# A nanobody against a bacterial anti-sigma factor antagonist

The target, an anti-sigma factor antagonist from an unclassified bacterium: MEFKLEERSQGDVVVLDVRGNLDVQSAPTLKVRLDSLVNFGHQKIVLNLSDVGFIDSTGVGSLIYAQKIINPIKGGLRIIGITPRNLNVFSVMNLTDVFSIMKTEEAAVGSFHRDDSTVH

The starting nanobody: QVQLQESGGGLVQAGGSLRLSCAVSGSVSNIYLTDWYRQAPGKQRELVASLDNFGVTIYADSVKGRFTITRDNAKNTVYLQMNSLKPEDTAVYYCHAVSATGNLFDPPVHYWGQGTQVTVSS

Predicted starting complex, target first:
């Protein structure tokens, strides 16, 4: 499966569609793309892993880097479409609580639009 | 280090074409992303086109179908073919490259060219 990284916009949220394997060969490309997005002011990023076949520790490292550089007050990184196999990689590494893993793109995009000023 | 030299800008009539070139020199083996950005007077710099080392391209909506980014690996040169130019495309165009090492903790390094002026007259 050829590695591809495609970008879409949902308002001020960037959605990255990842296809192929996320490993030592492809992780630098994902890392530099995420770094470039953040450097140019994008703080709300959804990473769609639904077409990712394999993730290794180098691939996880690129996600940890991306999580680190995003200001959590201004936004965050959301992960959608992770396969059960790849979710197990996160679980074995004790990383399921590190990442915001969500069921749908709609839920992920919506998570950036919470209004905590609403009277309860 | 990495140096970027843009060329090919100039004055062109609306509907015309230009091809921008970005010659990349220096330590080019760790470049994973090469882009074109543009900045019009009084506006923020915006992404125009992007090309990664897997050949995947991304275009701003305003240029889709009119602009094409390509690379000649033998010459270490990235091109922006700009067709059907509009006055709104008038800007300084910047070549941009992003490098990374295998070290997880090292931030990527961003390199910029000096820019080349594109002016589209109506």
């Amino acid at each position: 499966m050829e590695f591809k990284l495609e970008e879409r916009s949902q308002g001020d949220v960037v959605v990255l569609d990842v296809r192929g394997n996320l490993d030592v060969q492809s992780a630098p490309t994902l890392k530099v793309r995420l770094d470039s997005l953040v450097n140019f002011g994008h703080q709300k990023i959804v990473l769609n892993l639904s077409d990712v076949g394999f993730i290794d520790s180098t691939g996880v490292g690129s996600l940890i880097y991306a999580q680190k550089i995003i200001n959590p007050i201004k936004g965050g990184l959301r992960i959608i479409g992770i396969t059960p196999r790849n979710l197990n990689v996160f679980s074995v590494m004790n990383l399921t609580d590190v990442f915001s893993i969500m069921k749908t793109e709609e839920a992920a995009v919506g998570s950036f639009h919470r209004d905590d000023s609403t009277v309860h | 280090q990495v140096q970027l030299q843009e060329s090919g800008g100039g004055l062109v009539q609306a509907g015309g074409s230009l091809r921008l070139s970005c010659a990349v020199s220096g330590s080019v083996s760790n470049i994973y992303l090469t882009d074109w950005y543009r900045q019009a007077p009084g506006k923020q710099r915006e992404l125009v086109a992007s090309l990664d080392n897997f050949g995947v391209t991304i275009y701003a909506d305003s240029v889709k179908g009119r602009f094409t980014i390509t690379r000649d690996n033998a010459k270490n040169t990235v091109y922006l073919q700009m067709n059907s130019l509009k006055p709104e495309d008038t800007a300084v165009y910047y070549c941009h490259a992003v490098s990374a090492t295998g070290n997880l903790f090292d931030p990527p390094v961003h390199y910029w060219g000096q820019g080349t002026q594109v002016t589209v007259s109506s």

The site centres on the target helix running from Ser26 to Phe40, flanked by a strand carrying Lys4, Leu5 and Glu7 and by a second helix around Gly61 and Tyr65. The binder's CDR1 sits on the central helix, CDR2 reaches the strand, and CDR3 spans both helices. Numbering is sequential along each chain and follows no antibody scheme.

All structures and binding effects here are computed, not measured. Each trial edits the parent, the best design so far.

## CDR1 and CDR3 on the helices

Relative to the starting parent, Y32K makes the predicted interaction stronger, and it is kept. Lysine preserves the tyrosine's packing against target Pro28 and Val32 and adds Thr29. No salt bridge appears, so the benefit may come from a flexible chain following the helix better than a ring.

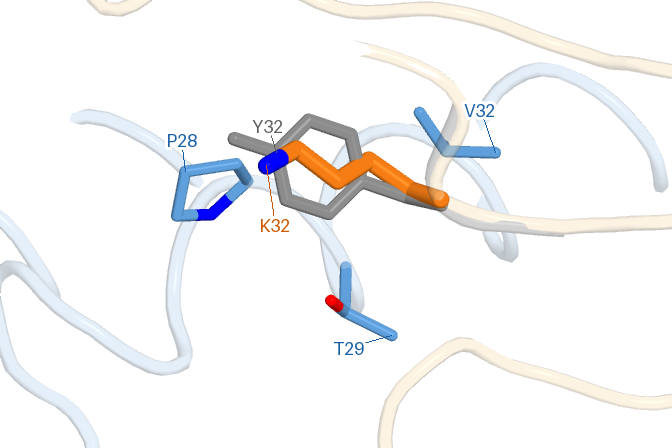
Y32K beside target Pro28, Thr29 and Val32, with the old side chain gray, the new one orange and target residues blue. These views use one predicted model apiece and draw its polar contacts as dashes; the discussion ignores those that don't recur across predictions.

L104F would probably leave binding about the same, so leucine stays. Leucine only grazes target Lys31, Ser62 and Tyr65, whereas phenylalanine rests against Gly61, Ile64 and Tyr65. The fuller packing brings no evident advantage.

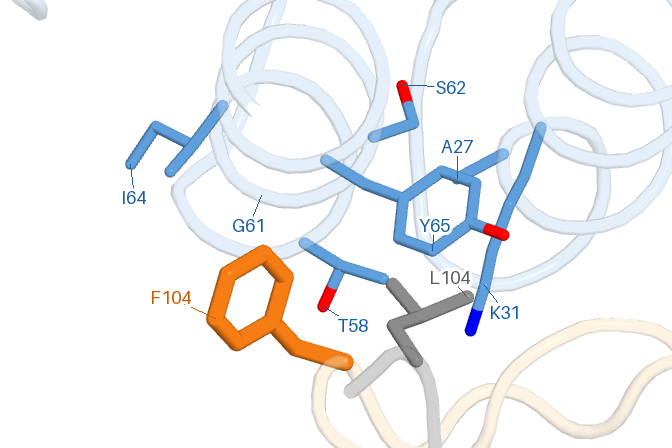
L104F among target Lys31, Gly61, Ser62, Ile64 and Tyr65.

## CDR2 and the middle of CDR3

The S50Y form is predicted to grip the target far less tightly. Binder Ser50 hydrogen-bonds to target Arg33, and with tyrosine the complex cannot be placed reliably. The ring may be too large for the space.

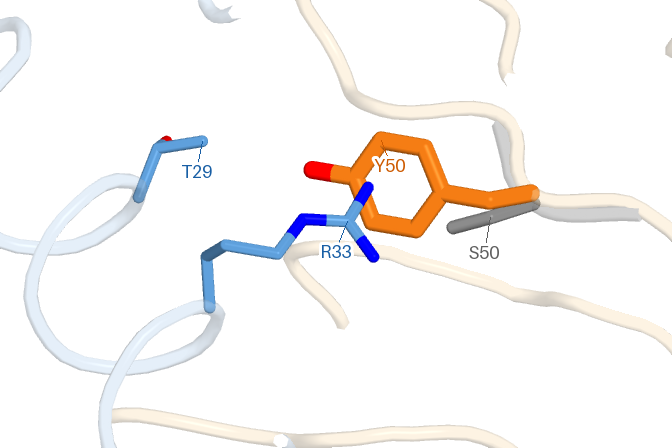
S50Y laid onto the parent's pose, near target Thr29 and Arg33.

F105Y is a large setback for modelled binding. Binder Phe105 has no consistent target contact in this parent, and the variant has no dependable pose, so the contacts do not explain why a hydroxyl costs so much.

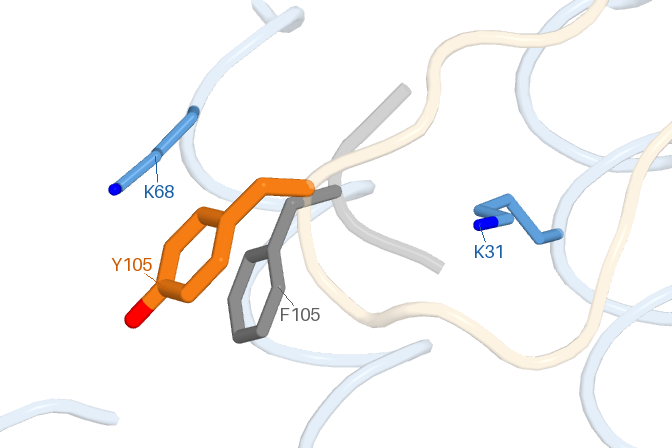
F105Y with target Lys31 and Lys68.

Relative to the parent, D52F+I58N makes the computed interaction far weaker. Binder Asp52 lies against target Thr29, while Ile58 brushes target Glu7 and Arg33. The variant's placement is uncertain, and the two edits' effects cannot be separated.

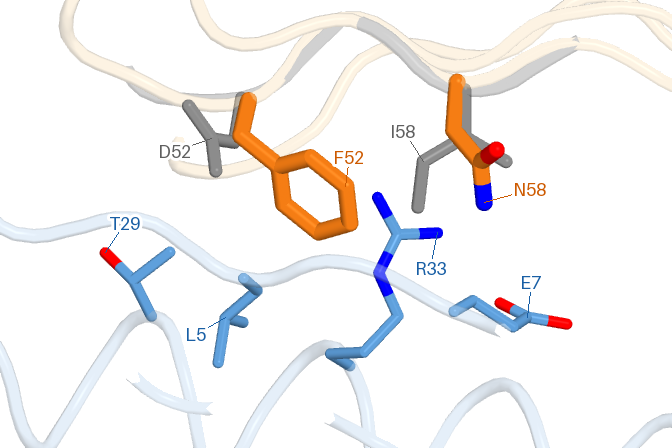
D52F+I58N laid onto the parent's pose, near target Leu5, Glu7, Thr29 and Arg33.

With V56S, binding is expected to improve greatly, and this becomes the parent. Valine leans on target Lys4, whereas serine hydrogen-bonds to the backbone of target Leu5. Binder Ile58 also settles against target Arg33. The strand seems to offer a backbone partner that a hydroxyl can satisfy and a hydrocarbon cannot.

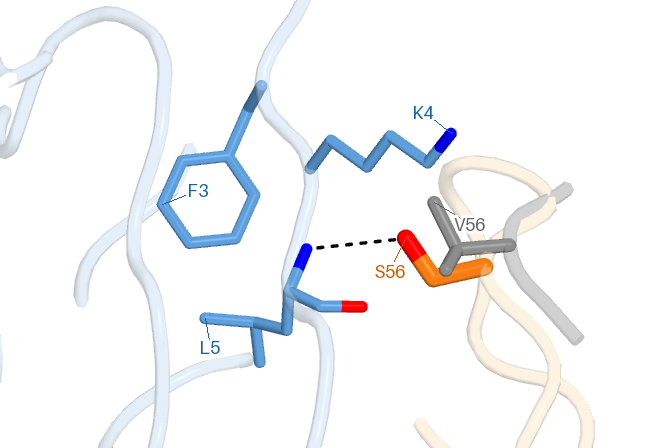
V56S beside target Phe3, Lys4 and Leu5.

The S50G+D52Y form is predicted to hold the target far less tightly. Glycine gives up the serine's hydrogen bond to target Arg33, and binder Leu33 loses that arginine too. Tyrosine covers target Leu5, Thr29 and Arg33, where aspartate met only Thr29, yet the design suffers. Either edit could be responsible.

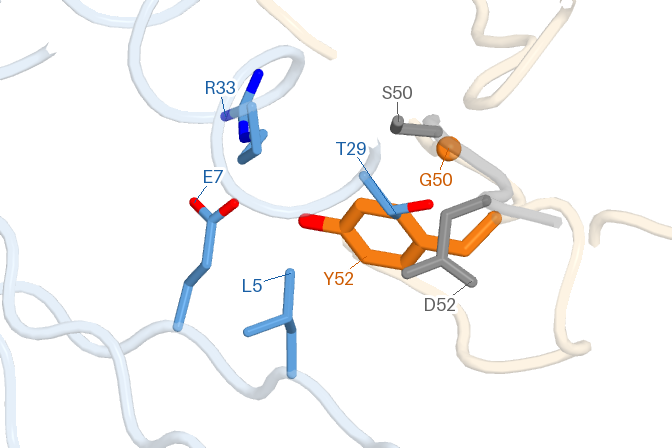
S50G+D52Y with target Leu5, Glu7, Thr29 and Arg33.

## CDR3 at the central helix's C-terminus

Introduced together, T101I+H110Y improves predicted binding, and both edits are carried forward. Binder position 101 loses its glancing contact with target Lys31. Binder His110 hydrogen-bonds to target Asp35 and Asn39; tyrosine keeps the Asp35 bond, adds one to the Ser36 backbone, and lies against Ser36, Asn39 and Phe40.

The rest of CDR3 adjusts: His96 meets target Phe40 and Leu104 meets target Ala27 and Lys31, while Asn103 loses its backbone bond to target Lys31 and Pro108 leaves target Tyr65. The larger ring is a plausible source of the gain, but neither edit is tested alone.

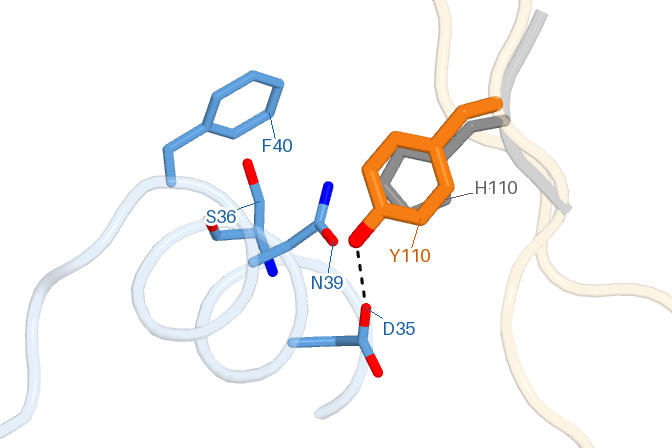
H110Y with target Asp35, Ser36, Asn39 and Phe40.

## CDR2 between strand and helix

Against this parent, F54Y+I58L makes the modelled interaction weaker. Tyrosine retains the phenylalanine's contacts with target Phe3, Ser26 and Thr29 and adds a hydrogen bond to the Gln25 backbone. Leucine keeps the isoleucine's contact with target Glu7 but loses Arg33, and binder Leu104 stops packing against target Ala27 and Lys31. Those losses may outweigh the new bond, though neither edit is isolated.

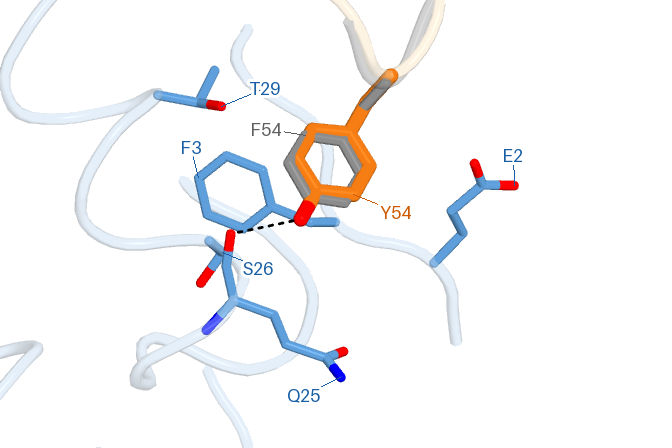
F54Y with target Phe3, Gln25, Ser26 and Thr29.

D52E is expected to compromise binding severely. Glutamate keeps the charge and the contact with target Thr29, but binder Ile58 comes away from target Arg33. An extra methylene is apparently enough to disturb the neighbouring fit.

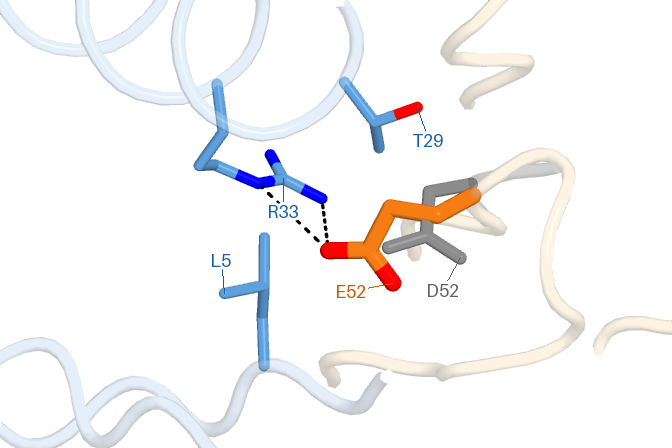
D52E near target Leu5, Thr29 and Arg33.

The I58D form grips less tightly in the prediction. Isoleucine's packing against target Glu7 and Arg33 gives way to a carboxylate close to Glu7, which probably repels it. Target Arg33 gains a salt bridge with binder Asp52 but loses binder Leu33 and Ser50, and binder Leu104 no longer packs against target Lys31.

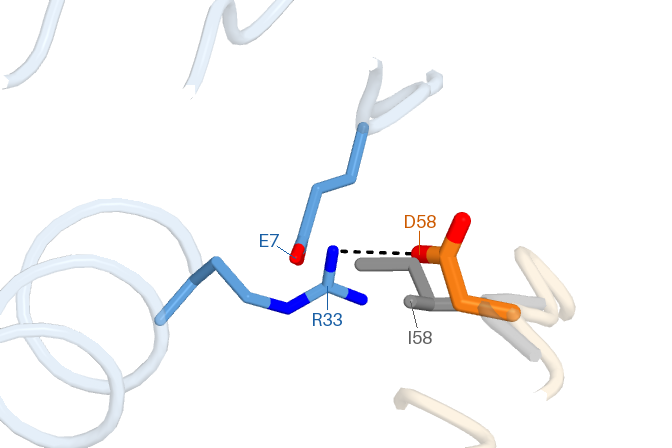
I58D with target Glu7 and Arg33.

## Around target Val32 and Arg33

P108S is a major setback for computed binding. Binder Pro108 nestles against target Lys31, Val32 and Asp35, and the serine variant finds no trustworthy pose. Proline likely supplies both a nonpolar surface and a restraint on the shape of CDR3.

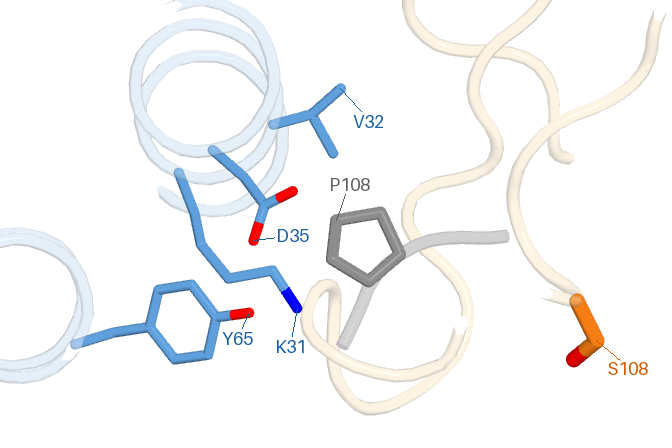
P108S laid onto the parent's pose, near target Lys31, Val32, Asp35 and Tyr65.

Relative to the parent, D52G makes the predicted interaction far weaker. The side chain that met target Thr29 is gone, and the binding mode becomes uncertain. Since lengthening it is also costly, the position seems to need aspartate's particular size and shape.

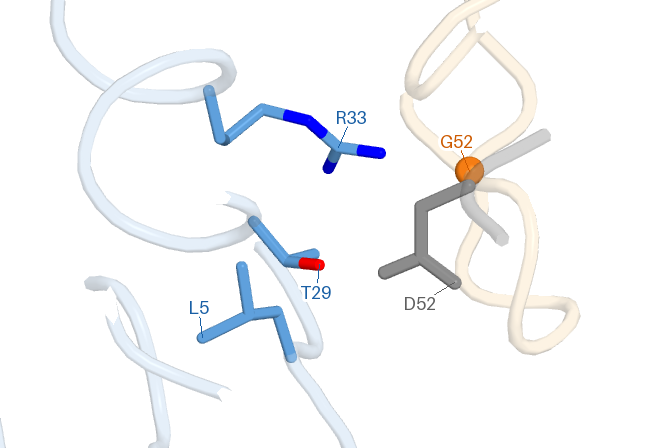
D52G laid onto the parent's pose, near target Leu5, Thr29 and Arg33.

With S50D, modelled binding is badly compromised. The serine's hydrogen bond to target Arg33 becomes a salt bridge, and binder Asp52 and the Ser56 backbone engage that arginine as well. Meanwhile binder Leu33, Phe105 and Tyr110 lose packing against target Arg33, Tyr65 and Ser36, respectively. Charge pairing may not repay the lost packing and the cost of desolvating neighbouring acids.

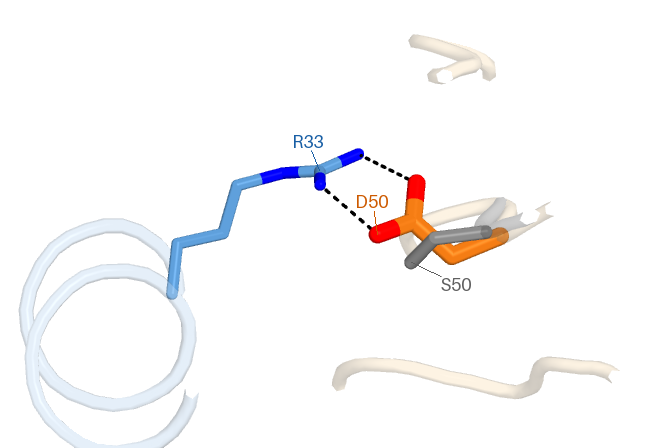
S50D with target Arg33.

The V98F form is predicted to grip far less tightly. Binder Val98 sits against target Val32, and phenylalanine leaves no well-defined complex, which suggests too little room for a ring.

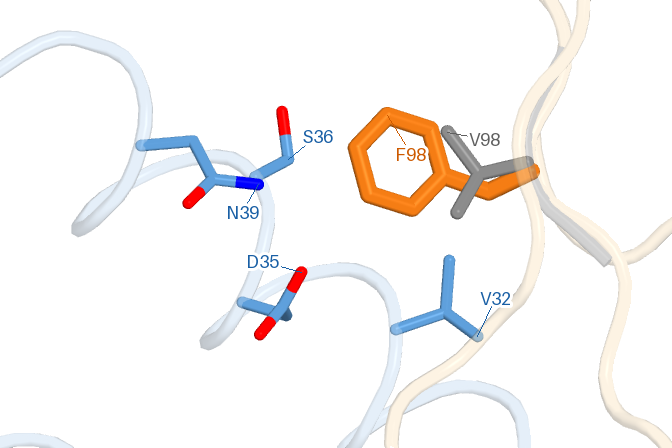
V98F with target Val32, Asp35, Ser36 and Asn39.

## The strand and the neighbouring helix face

Introduced into the parent, S56Y is a large setback for predicted binding. Tyrosine spreads over target Lys4, Leu5 and Glu6 but forfeits the hydrogen bond to the Leu5 backbone. Packing is also lost between binder Ile58 and target Arg33, and between binder Leu104 and target Ala27 and Lys31. Broader coverage seems a poor substitute for that bond.

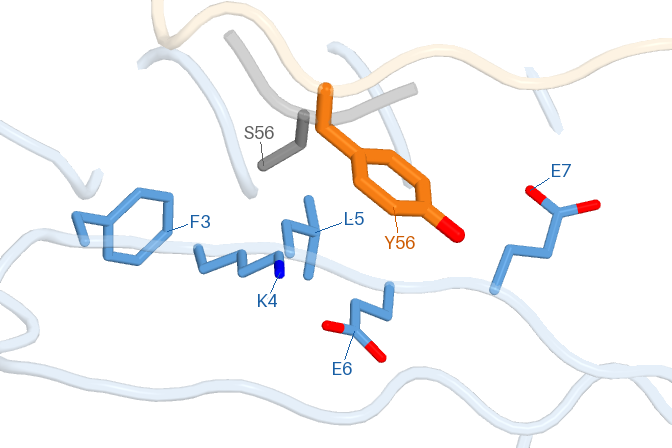
S56Y along target Phe3 to Glu7.

L33D makes the computed interaction far weaker than the parent's. Binder Leu33 lies against target Val32 and Arg33, and the aspartate variant has no reliable placement. Even beside an arginine, this position appears to need a nonpolar side chain.

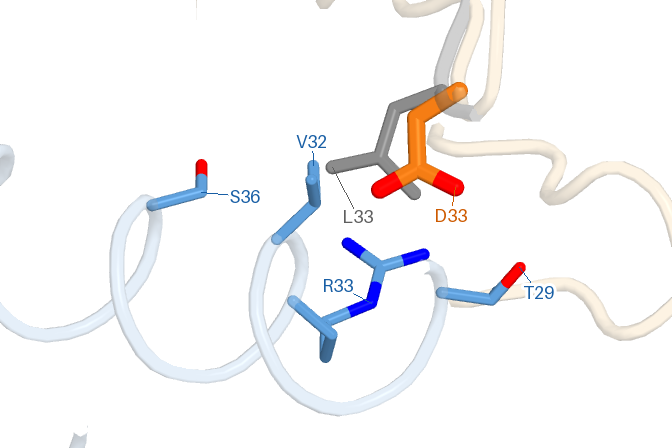
L33D laid onto the parent's pose, near target Thr29, Val32, Arg33 and Ser36.

S56N is expected to leave binding essentially untouched, so serine stays. Asparagine keeps both the packing against target Leu5 and the bond to its backbone, and also touches Lys4. Serine and asparagine make this bond while valine and tyrosine do not, which points to it as the useful feature.

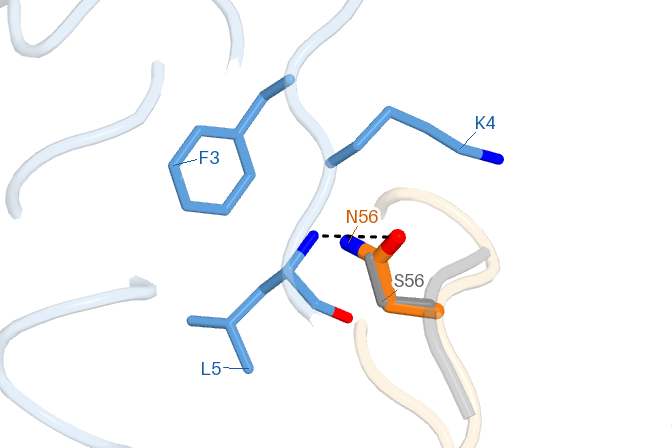
S56N beside target Phe3, Lys4 and Leu5.

## The whole interface

The best design carries Y32K+V56S+T101I+H110Y and is predicted to bind far better than the start, with a confidently modelled interface.

Its sequence: QVQLQESGGGLVQAGGSLRLSCAVSGSVSNIKLTDWYRQAPGKQRELVASLDNFGSTIYADSVKGRFTITRDNAKNTVYLQMNSLKPEDTAVYYCHAVSAIGNLFDPPVYYWGQGTQVTVSS

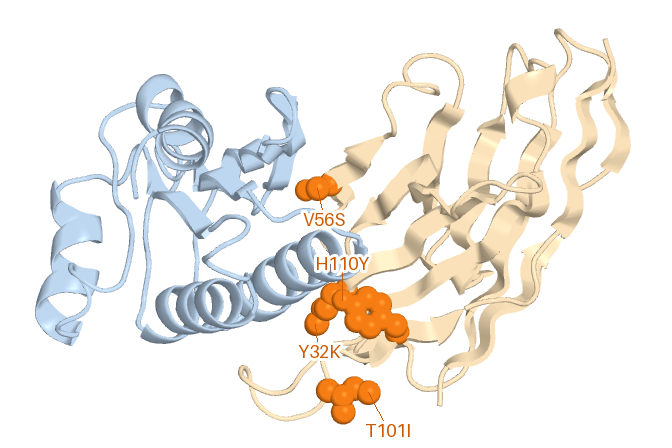
The final complex, with the target pale blue, the binder pale orange and side chains that differ from the start as orange spheres.

On the central helix, the predictions favor compact nonpolar packing around target Val32 from binder Leu33, Val98 and Pro108, with lysine preferred to tyrosine at binder position 32. Binder Tyr37, His96, Tyr110 and Trp112 gather around target Phe40, although Tyr110 is supported only together with Ile101. Binder Leu104 and Phe105 provide hydrophobic cover for the second helix.

In CDR2, they favor a small polar residue at 56 that can bond to the target's Leu5 backbone, Ser50 and Ile58 against target Arg33, and Asp52, Asn53 and Phe54 around target Thr29.

They disfavor aromatic rings at binder positions 50, 56 and 98, aspartate at 33, 50 or 58, a resized Asp52, tyrosine at 105 and serine at 108. On this surface, an added salt bridge or a broader contact is not predicted to help when it disturbs the packing already in place.